The target was RNA 2',3'-cyclic phosphodiesterase from a Candidatus Bathyarchaeota archaeon: MEDVLRVFLAVDFPDGDAKRRVIKVQESLFETDADIKPVEPENLHITLRFLGEIEKDLVERVKVELTKISFQPFNVLFEGVGVFPDLKRINVVWIGIVEGNVELLDLYGKINQALARCGLPPERRGFSPHLTIARVRSRKNIEKLSRRVVELRDVKVGGFVVDSFKLKKSTLTPRGPIYNTLLEVPALK

The starting binder was a nanobody, numbered sequentially along its chain: QVQLVESGGGLVQAGGSLRLSCAASRSSSKILLMGWYRQAPGKQRELVADIFSRGRTLYADSVKGRFTIARDNAKNTAYLQMNSLKPEDTAVYYCNAELGSIDSIQLWGQGTQVTVSS

Computed backbone of the complex, before any changes:
């Protein structure tokens, strides 16, 4: 019997003042009455790499290689609301990272080396870390949402210290994804 | 001007319950966030619980499962149900409200003493 898990690597967003400010940004998006689904506070994260569906045997090998990664803790700072793909076709609303990008890229590189040892090739796309905060479900009030995004382009929400990353399982349900931690890899010190 | 009216504190034995209330004085004001912080002598003020106008909540780890925050938007009132109280919960509890989403104006209550005896 084949048994696969849908998995990704992430830095979870901890509780604290920065998360409170992210939630306030989400509430500002709701004021537009756009048809958006917010990322729930417990699900906020920076995605490092999406692995897709892989077999449980491979997940166990990935866990072994990931535990060998060493990295120093580092600060991340979040500023500015943006969208994918663009303001005319908003599908995803995110907050940008203005500090910690070099350190996140270094960690991403170490992860890619570990995954390559498991036979998982590096991604072809560039690494563009961000904090997804909402997804658009329809074009209802999309012009109001677009104007609100522009108003928030310089918003400052603070940040946190990255002191671990996680391998997470994603389970799709009718109510949306549920995330479970399969492994946590702490930073040094 | 919005003012916060607090009630419900007091002295209770360990294992007991208390319910705090915080009402905003102006019903026409939009209040994005209501919640409680607490401060014990010699310690920093810490978040206890928050509730946003759309019902989303945050809790401090030390109170999860024991405390429940709820709000009545029609009355601009928040309630903190505190169950299974411990001596470590002893503190002054301050109601907090935020009116705006981004450049929020914070309002603070005068504080309510909660004392949990063993």
């Amino acid at each position: 019997m084949e048994d696969v898990l849908r998995v990704f690597l992430a830095v979870d967003f901890p509780d604290g003042d920065a998360k409170r400010r992210v939630i306030k940004v989400q509430e500002s998006l709701f004021e537009t009455d756009a048809d958006i689904k917010p990322v729930e506070p417990e699900n906020l994260h920076i995605t490092l790499r999406f692995l897709g569906e892989i077999e449980k045997d491979l997940v166990e090998r990935v866990k072994v290689e990931l535990t060998k990664i060493s990295f120093q803790p580092f600060n991340v700072l979040f500023e500015g609301v943006g969208v994918f793909p663009d303001l005319k076709r908003i599908n995803v609303v995110w907050i940008g990272i203005v500090e910690g990008n070099v350190e996140l890229l270094d960690l991403y590189g170490k992860i890619n080396q570990a995954l390559a040892r498991c036979g998982l090739p590096p991604e072809r796309r560039g690494f563009s870390p961000h904090l997804t905060i909402a997804r658009v479900r329809s074009r209802k009030n999309i012009e109001k949402l677009s104007r609100r995004v522009v108003e928030l382009r310089d918003v400052k929400v603070g940040g946190f210290v990255v002191d671990s990353f996680k391998l997470k399982k994603s389970t799709l349900t009718p109510r949306g994804p549920i995330y479970n931690t399969l492994l946590e890899v702490p930073a040094l010190k | 001007q919005v003012q916060l009216v607090e009630s419900g504190g007091g002295l209770v034995q360990a294992g007991g319950s208390l319910r705090l209330s915080c009402a905003a004085s102006r019903s026409s004001s939009k209040i994005l966030l209501m919640g409680w912080y607490r401060q014990a002598p010699g310690k920093q003020r810490e978040l206890v619980a928050d509730i946003f106008s759309r019902g989303r909540t945050l809790y401090a780890d030390s109170v999860k499962g024991r405390f429940t925050i709820a709000r009545d938007n029609a009355k601009n009132t928040a309630y903190l149900q505190m169950n299974s109280l411990k001596p470590e919960d002893t503190a002054v509890y301050y109601c907090n409200a935020e009116l705006g989403s981004i450049d929020s104006i914070q309002l603070w209550g005068q504080g309510t003493q909660v004392t949990v005896s063993s």

All structures and outcomes here were computed rather than measured, and real binding may differ.

The first step swapped serine 101 to glutamine in the binder's CDR3, and the variant was predicted to bind less tightly than the starting design. Ser101 had rested against the target's Ser28. With glutamine, the binder could not be placed reliably, perhaps because the longer side chain lacked room. The swap was dropped.

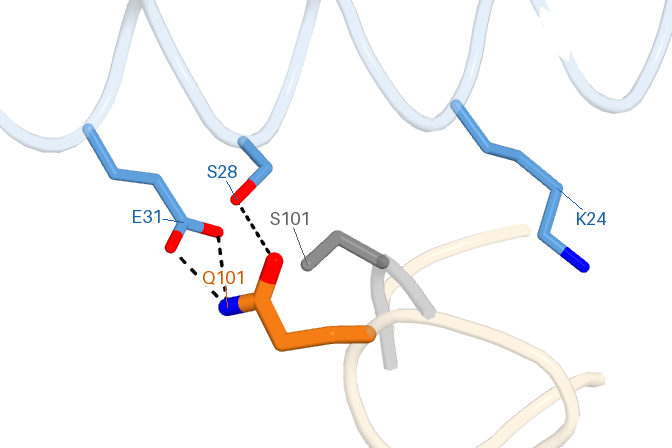
Serine 101 to glutamine near target Lys24, Ser28 and Glu31, with the old side chain gray, the new one orange and target residues blue. In every panel, a dashed line is a polar contact in that particular model; a bond that most other predictions lack is treated as absent in the text.

Under leucine 33 to tyrosine, in CDR1, predicted binding was impaired. Leu33 had only grazed the target's Arg20, and the variant had no dependable docked structure. A bulky ring may have crowded the neighboring side chains, and leucine was retained.

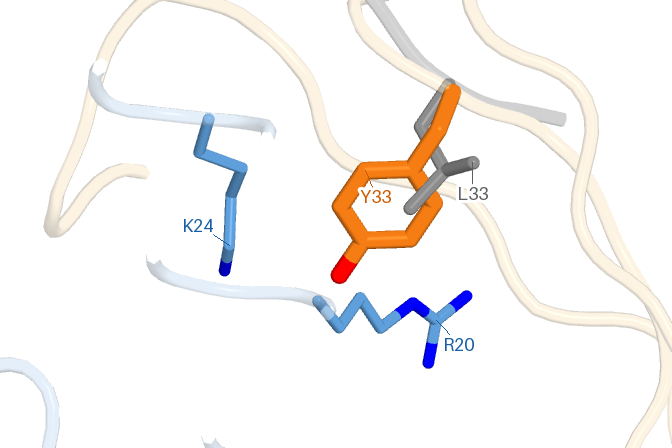
Leucine 33 to tyrosine, with target Arg20 and Lys24.

The next step, glutamine 106 to arginine in CDR3, gave a variant expected to bind more strongly. Gln106 had made no consistent contact, whereas Arg106 lay near the target's similarly charged Arg20, and the binder's Ser101 lost touch with Ser28. These contacts did not explain the gain, but the variant became the best design so far.

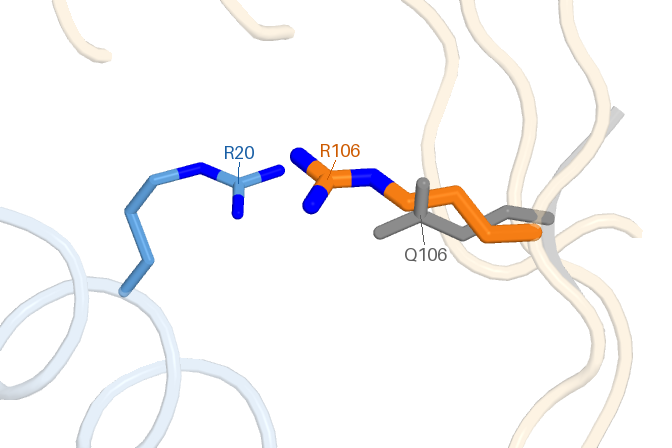
Glutamine 106 to arginine, with target Arg20.

For phenylalanine 52 to leucine together with leucine 58 to valine, both in CDR2, the prediction was strongly unfavorable. Phe52 had lain against the target's Ile23 and Glu27, and Leu58 against Arg20, Ile23 and Pro41. No trustworthy complex emerged. Shrinking both probably weakened the nonpolar cover over Ile23, though their separate effects were unknown. Neither was kept.

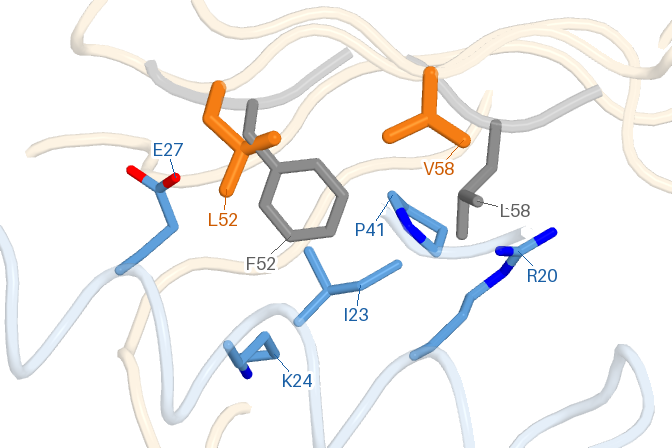
Phenylalanine 52 to leucine and leucine 58 to valine, with target Arg20, Ile23, Lys24, Glu27 and Pro41.

As a result of swapping arginine 54 to serine in CDR2, predicted affinity increased. Arg54 had formed a salt bridge with the target's Asp33, touched Phe30 and hydrogen-bonded to its backbone. Ser54 still touched Phe30 but hydrogen-bonded to Glu27 through both backbone and side chain, and the binder's Ser53 also bonded to Glu27. Short polar groups apparently suited this helical glutamate well enough to outweigh the lost salt bridge. The swap was carried forward.

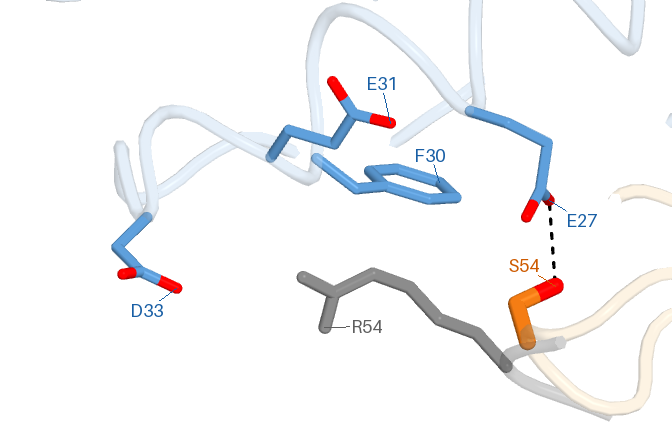
Arginine 54 to serine, with target Glu27, Phe30, Glu31 and Asp33.

Combining arginine 56 to threonine in CDR2 with the reversal of arginine 106 to glutamine was predicted to be highly detrimental. Arg56 had lain against the target's Gln26 and Phe30, with a hydrogen bond to Gln26 and a salt bridge to Glu27, while Arg106 had remained near Arg20. With both replaced, the binder's position became uncertain, and the pair was rejected.

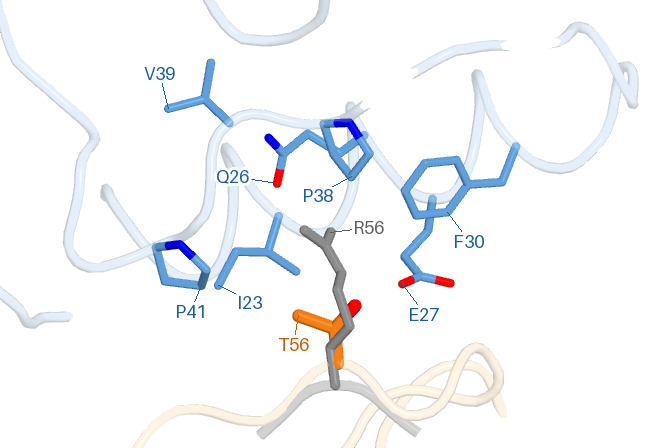
Arginine 56 to threonine, with target Ile23, Gln26, Glu27, Phe30, Pro38, Val39 and Pro41.

With arginine 56 to threonine alone, the binder was predicted to bind less tightly than the best design so far. Thr56 exchanged arginine's links to the target's Gln26, Glu27 and Phe30 for nonpolar contact with Ile23 and Pro41, seemingly a poor trade in this design. The milder loss than in the preceding step again pointed to a benefit from Arg106. Both arginines stayed.

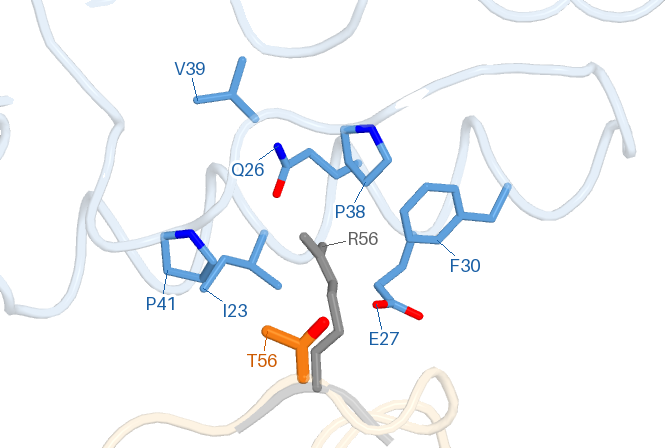
Arginine 56 to threonine, with target Ile23, Gln26, Glu27, Phe30, Pro38, Val39 and Pro41.

Under leucine 32 to arginine in CDR1 plus glutamate 98 to tryptophan in CDR3, modelled binding was severely impaired. Leu32 had contacted the target's Lys24 and Glu27, and Glu98 had formed salt bridges with Arg20 and Lys24. The variant could not be docked convincingly. Removing an acid from this basic patch and adding a positive charge nearby could each have hurt, and both swaps were discarded.

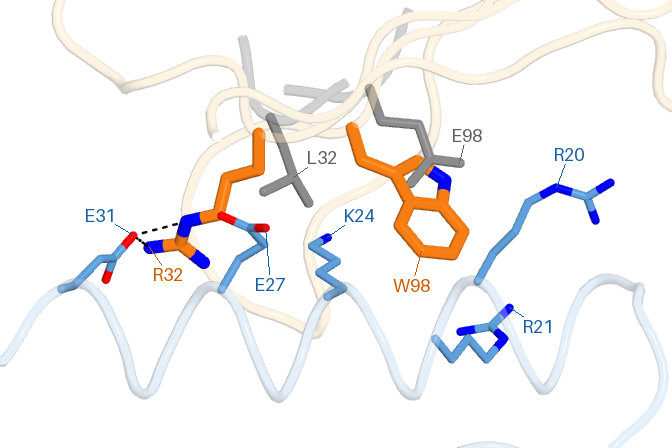
Leucine 32 to arginine and glutamate 98 to tryptophan, with target Arg20, Arg21, Lys24, Glu27 and Glu31.

The variant with serine 53 to tyrosine, in CDR2, was expected to bind more strongly. Ser53 had hydrogen-bonded to the target's Glu27, and Tyr53 did so through its backbone. Elsewhere, the binder's Leu32 reached Ser28, the Gly100 backbone bonded to Lys24, and Asp61 moved away from the like-charged Asp15, although Leu58 left Arg20 and Ile102 left Lys24. Since the ring made no evident contact, the benefit was probably indirect. This became the best design so far.

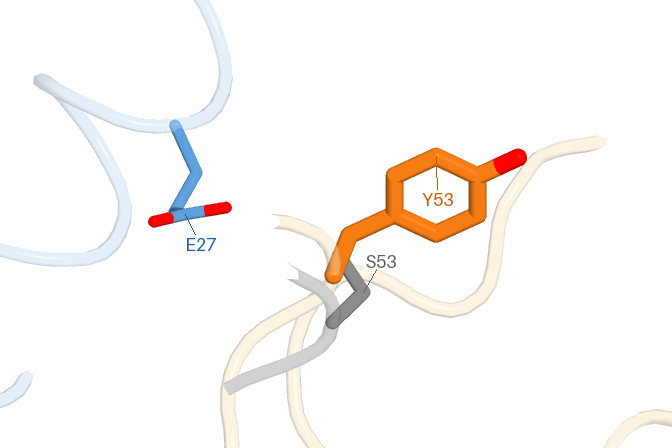
Serine 53 to tyrosine, with target Glu27.

For phenylalanine 52 to tyrosine with glycine 100 to phenylalanine in CDR3, the computed verdict was unfavorable. The binder shifted on the target. Tyr52 kept Ile23 and Glu27 but lost Lys24, and Phe100 lay against Glu27 and Glu31 without glycine's backbone bond to Lys24. The binder's Asp50 lost its salt bridge to Arg20, Leu32 left Ser28, and Arg56 left Phe30. The pair was set aside.

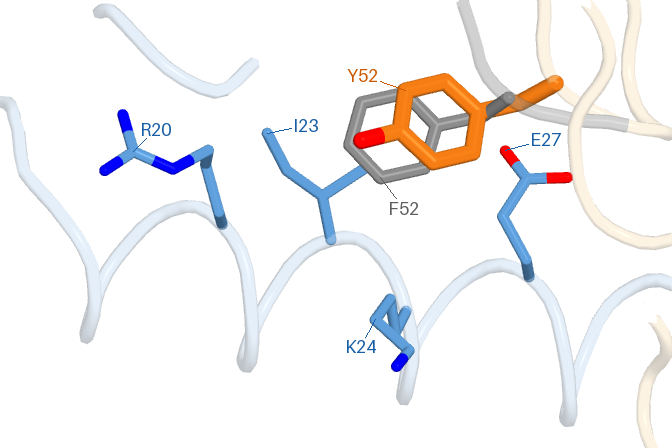
Phenylalanine 52 to tyrosine, with target Arg20, Ile23, Lys24 and Glu27.

With phenylalanine 52 to tyrosine alone, predicted affinity held about level. The ring still covered the target's Ile23, Lys24 and Glu27, and a new hydrogen bond to the Arg20 backbone brought no clear advantage. This implicated the bulky Phe100 in the previous loss, alone or in concert with Tyr52. Phe52 was retained.

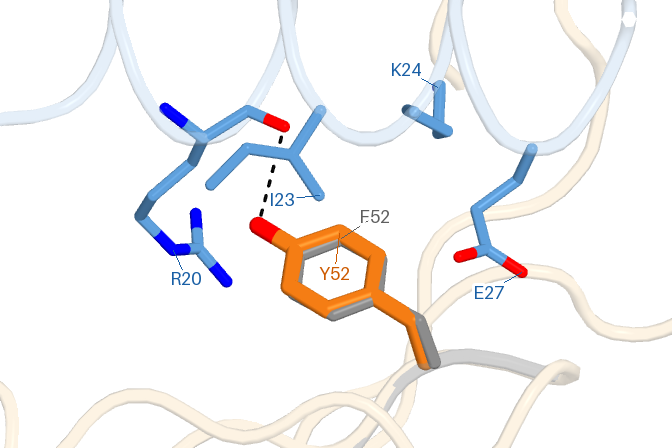
Phenylalanine 52 to tyrosine, with target Arg20, Ile23, Lys24 and Glu27.

Swapping tyrosine 53 to glutamate was predicted to be detrimental. The backbone bond to the target's Glu27 disappeared, and the new carboxylate sat near Glu31, where repulsion was likely. The binder also lost the contact of Leu32 with Ser28 and the bond from Gly100 to Lys24. Tyr53 stayed.

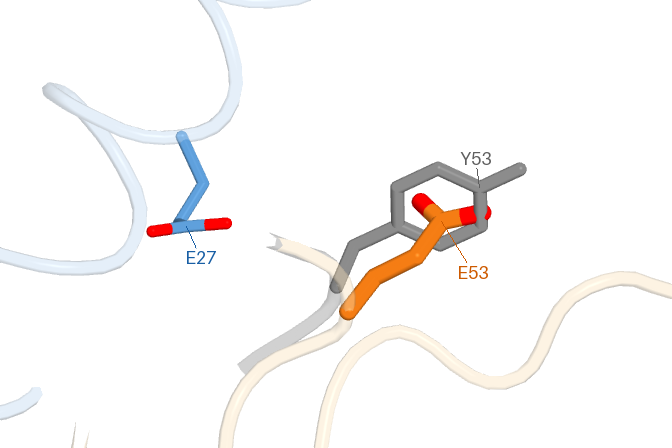
Tyrosine 53 to glutamate, with target Glu27.

The next step paired leucine 32 to isoleucine with leucine 33 to valine, and the variant was predicted to bind more tightly than the best design so far. Leu32 had touched the target's Lys24, Ser28 and Glu31, whereas Ile32 settled on Glu27. Val33 rested against Lys24, which Leu33 had only brushed. The binder's Leu58 and Ser101 regained Arg20 and Ser28, respectively, but Asp61 returned toward Asp15 and the backbone bonds from Tyr53 and Gly100 were lost. The β-branched side chains may have seated CDR1 better, though neither could be credited alone. Both were carried forward.

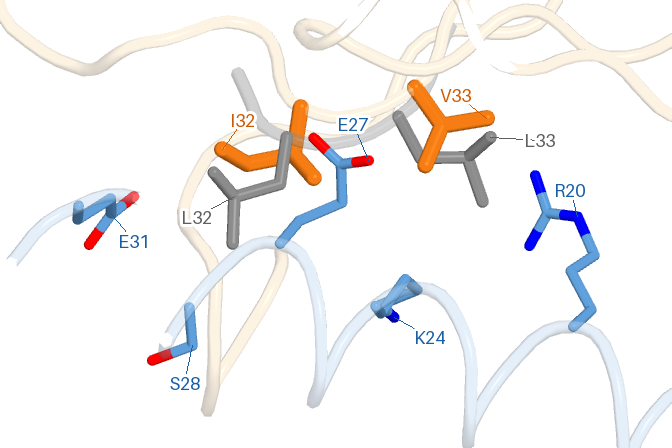
Leucine 32 to isoleucine and leucine 33 to valine, with target Arg20, Lys24, Glu27, Ser28 and Glu31.

Under phenylalanine 52 to alanine, predicted binding was greatly impaired, and no reliable arrangement of the complex was found. A methyl group presumably could not replace a ring spanning the target's Ile23 and the aliphatic stems of Lys24 and Glu27. Phenylalanine was kept.

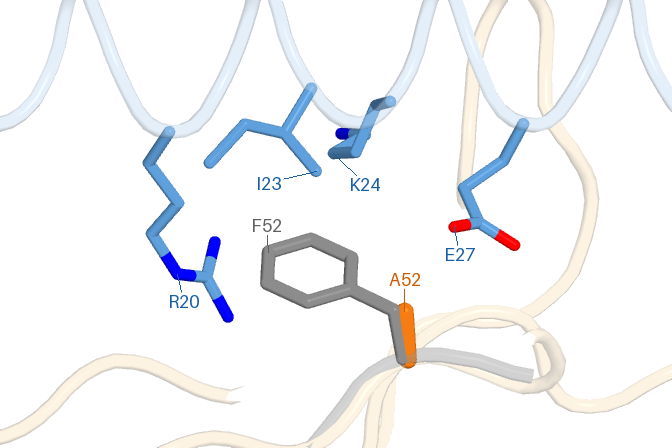
Phenylalanine 52 to alanine, overlaid on the earlier design's pose, with target Arg20, Ile23, Lys24 and Glu27.

With arginine 56 to threonine and serine 101 to glycine together, the binder was expected to bind more strongly. Thr56 again lay against the target's Ile23 and Pro41, giving up arginine's links to Gln26, Glu27, Phe30 and the Ile23 backbone. Ser101 had touched Ser28 and hydrogen-bonded to Glu31, while Gly101 merely skimmed Lys24. The binder's Lys30 gained a salt bridge to Glu31, Ile32 reached Lys24 and Phe52 reached Arg20, whereas Val33 left Lys24, Leu58 left Arg20 and Ile102 left Leu152. Because Thr56 had fared poorly earlier, its acceptance may have depended on glycine or on the intervening swaps. Both were kept.

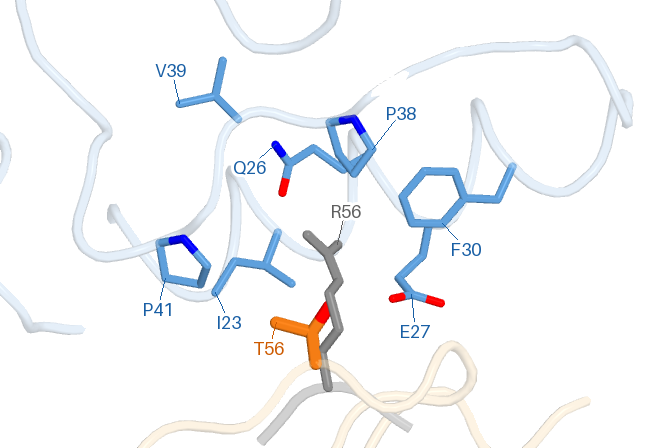
Arginine 56 to threonine, with target Ile23, Gln26, Glu27, Phe30, Pro38, Val39 and Pro41.

The best design overall carried Ile32, Val33, Tyr53, Ser54, Thr56, Gly101 and Arg106, and was predicted to bind far better than the start, with a confidently modelled interface: QVQLVESGGGLVQAGGSLRLSCAASRSSSKIIVMGWYRQAPGKQRELVADIFYSGTTLYADSVKGRFTIARDNAKNTAYLQMNSLKPEDTAVYYCNAELGGIDSIRLWGQGTQVTVSS

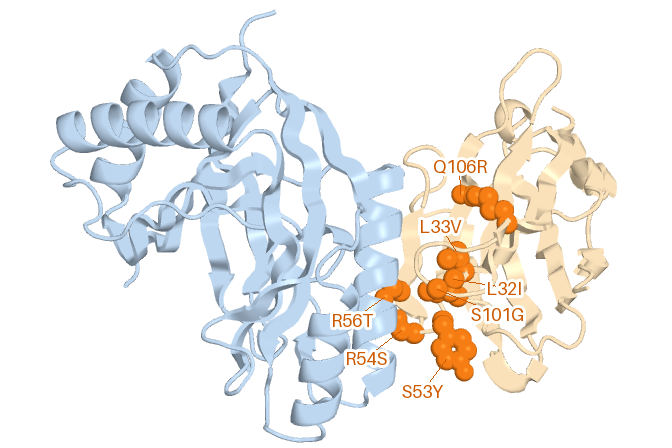
The final complex, with the target pale blue, the binder pale orange and side chains differing from the start as orange spheres.

Taken together, the predictions favored a binder that matched the target's helical face from Arg20 to Glu31. At the center, an aromatic residue at binder position 52, phenylalanine or tyrosine, covered Ile23 and its neighbors, while Leu58 and, in the final context, Thr56 met Ile23 and Pro41. The target's basic Arg20, Arg21 and Lys24 were answered by the binder's acidic Asp50, Glu98 and Asp103. On the acidic side, the binder's Ser54 hydrogen-bonded to Glu27 and its Lys30 paired with Glu31. Binder Ile102 supplied nonpolar contact with Val25 and Val155, although it, like several of these residues, was never varied. Branched aliphatic side chains at binder positions 32 and 33, tyrosine at 53 and, for no evident reason, arginine at 106 were also preferred.

The predictions disfavored removing the ring at binder position 52, placing an acid at 53 near the target's Glu31, and enlarging 33 or 101. On the weaker evidence of paired swaps, they also argued against bulk at 100 and against arginine at 32 combined with the loss of the acid at 98.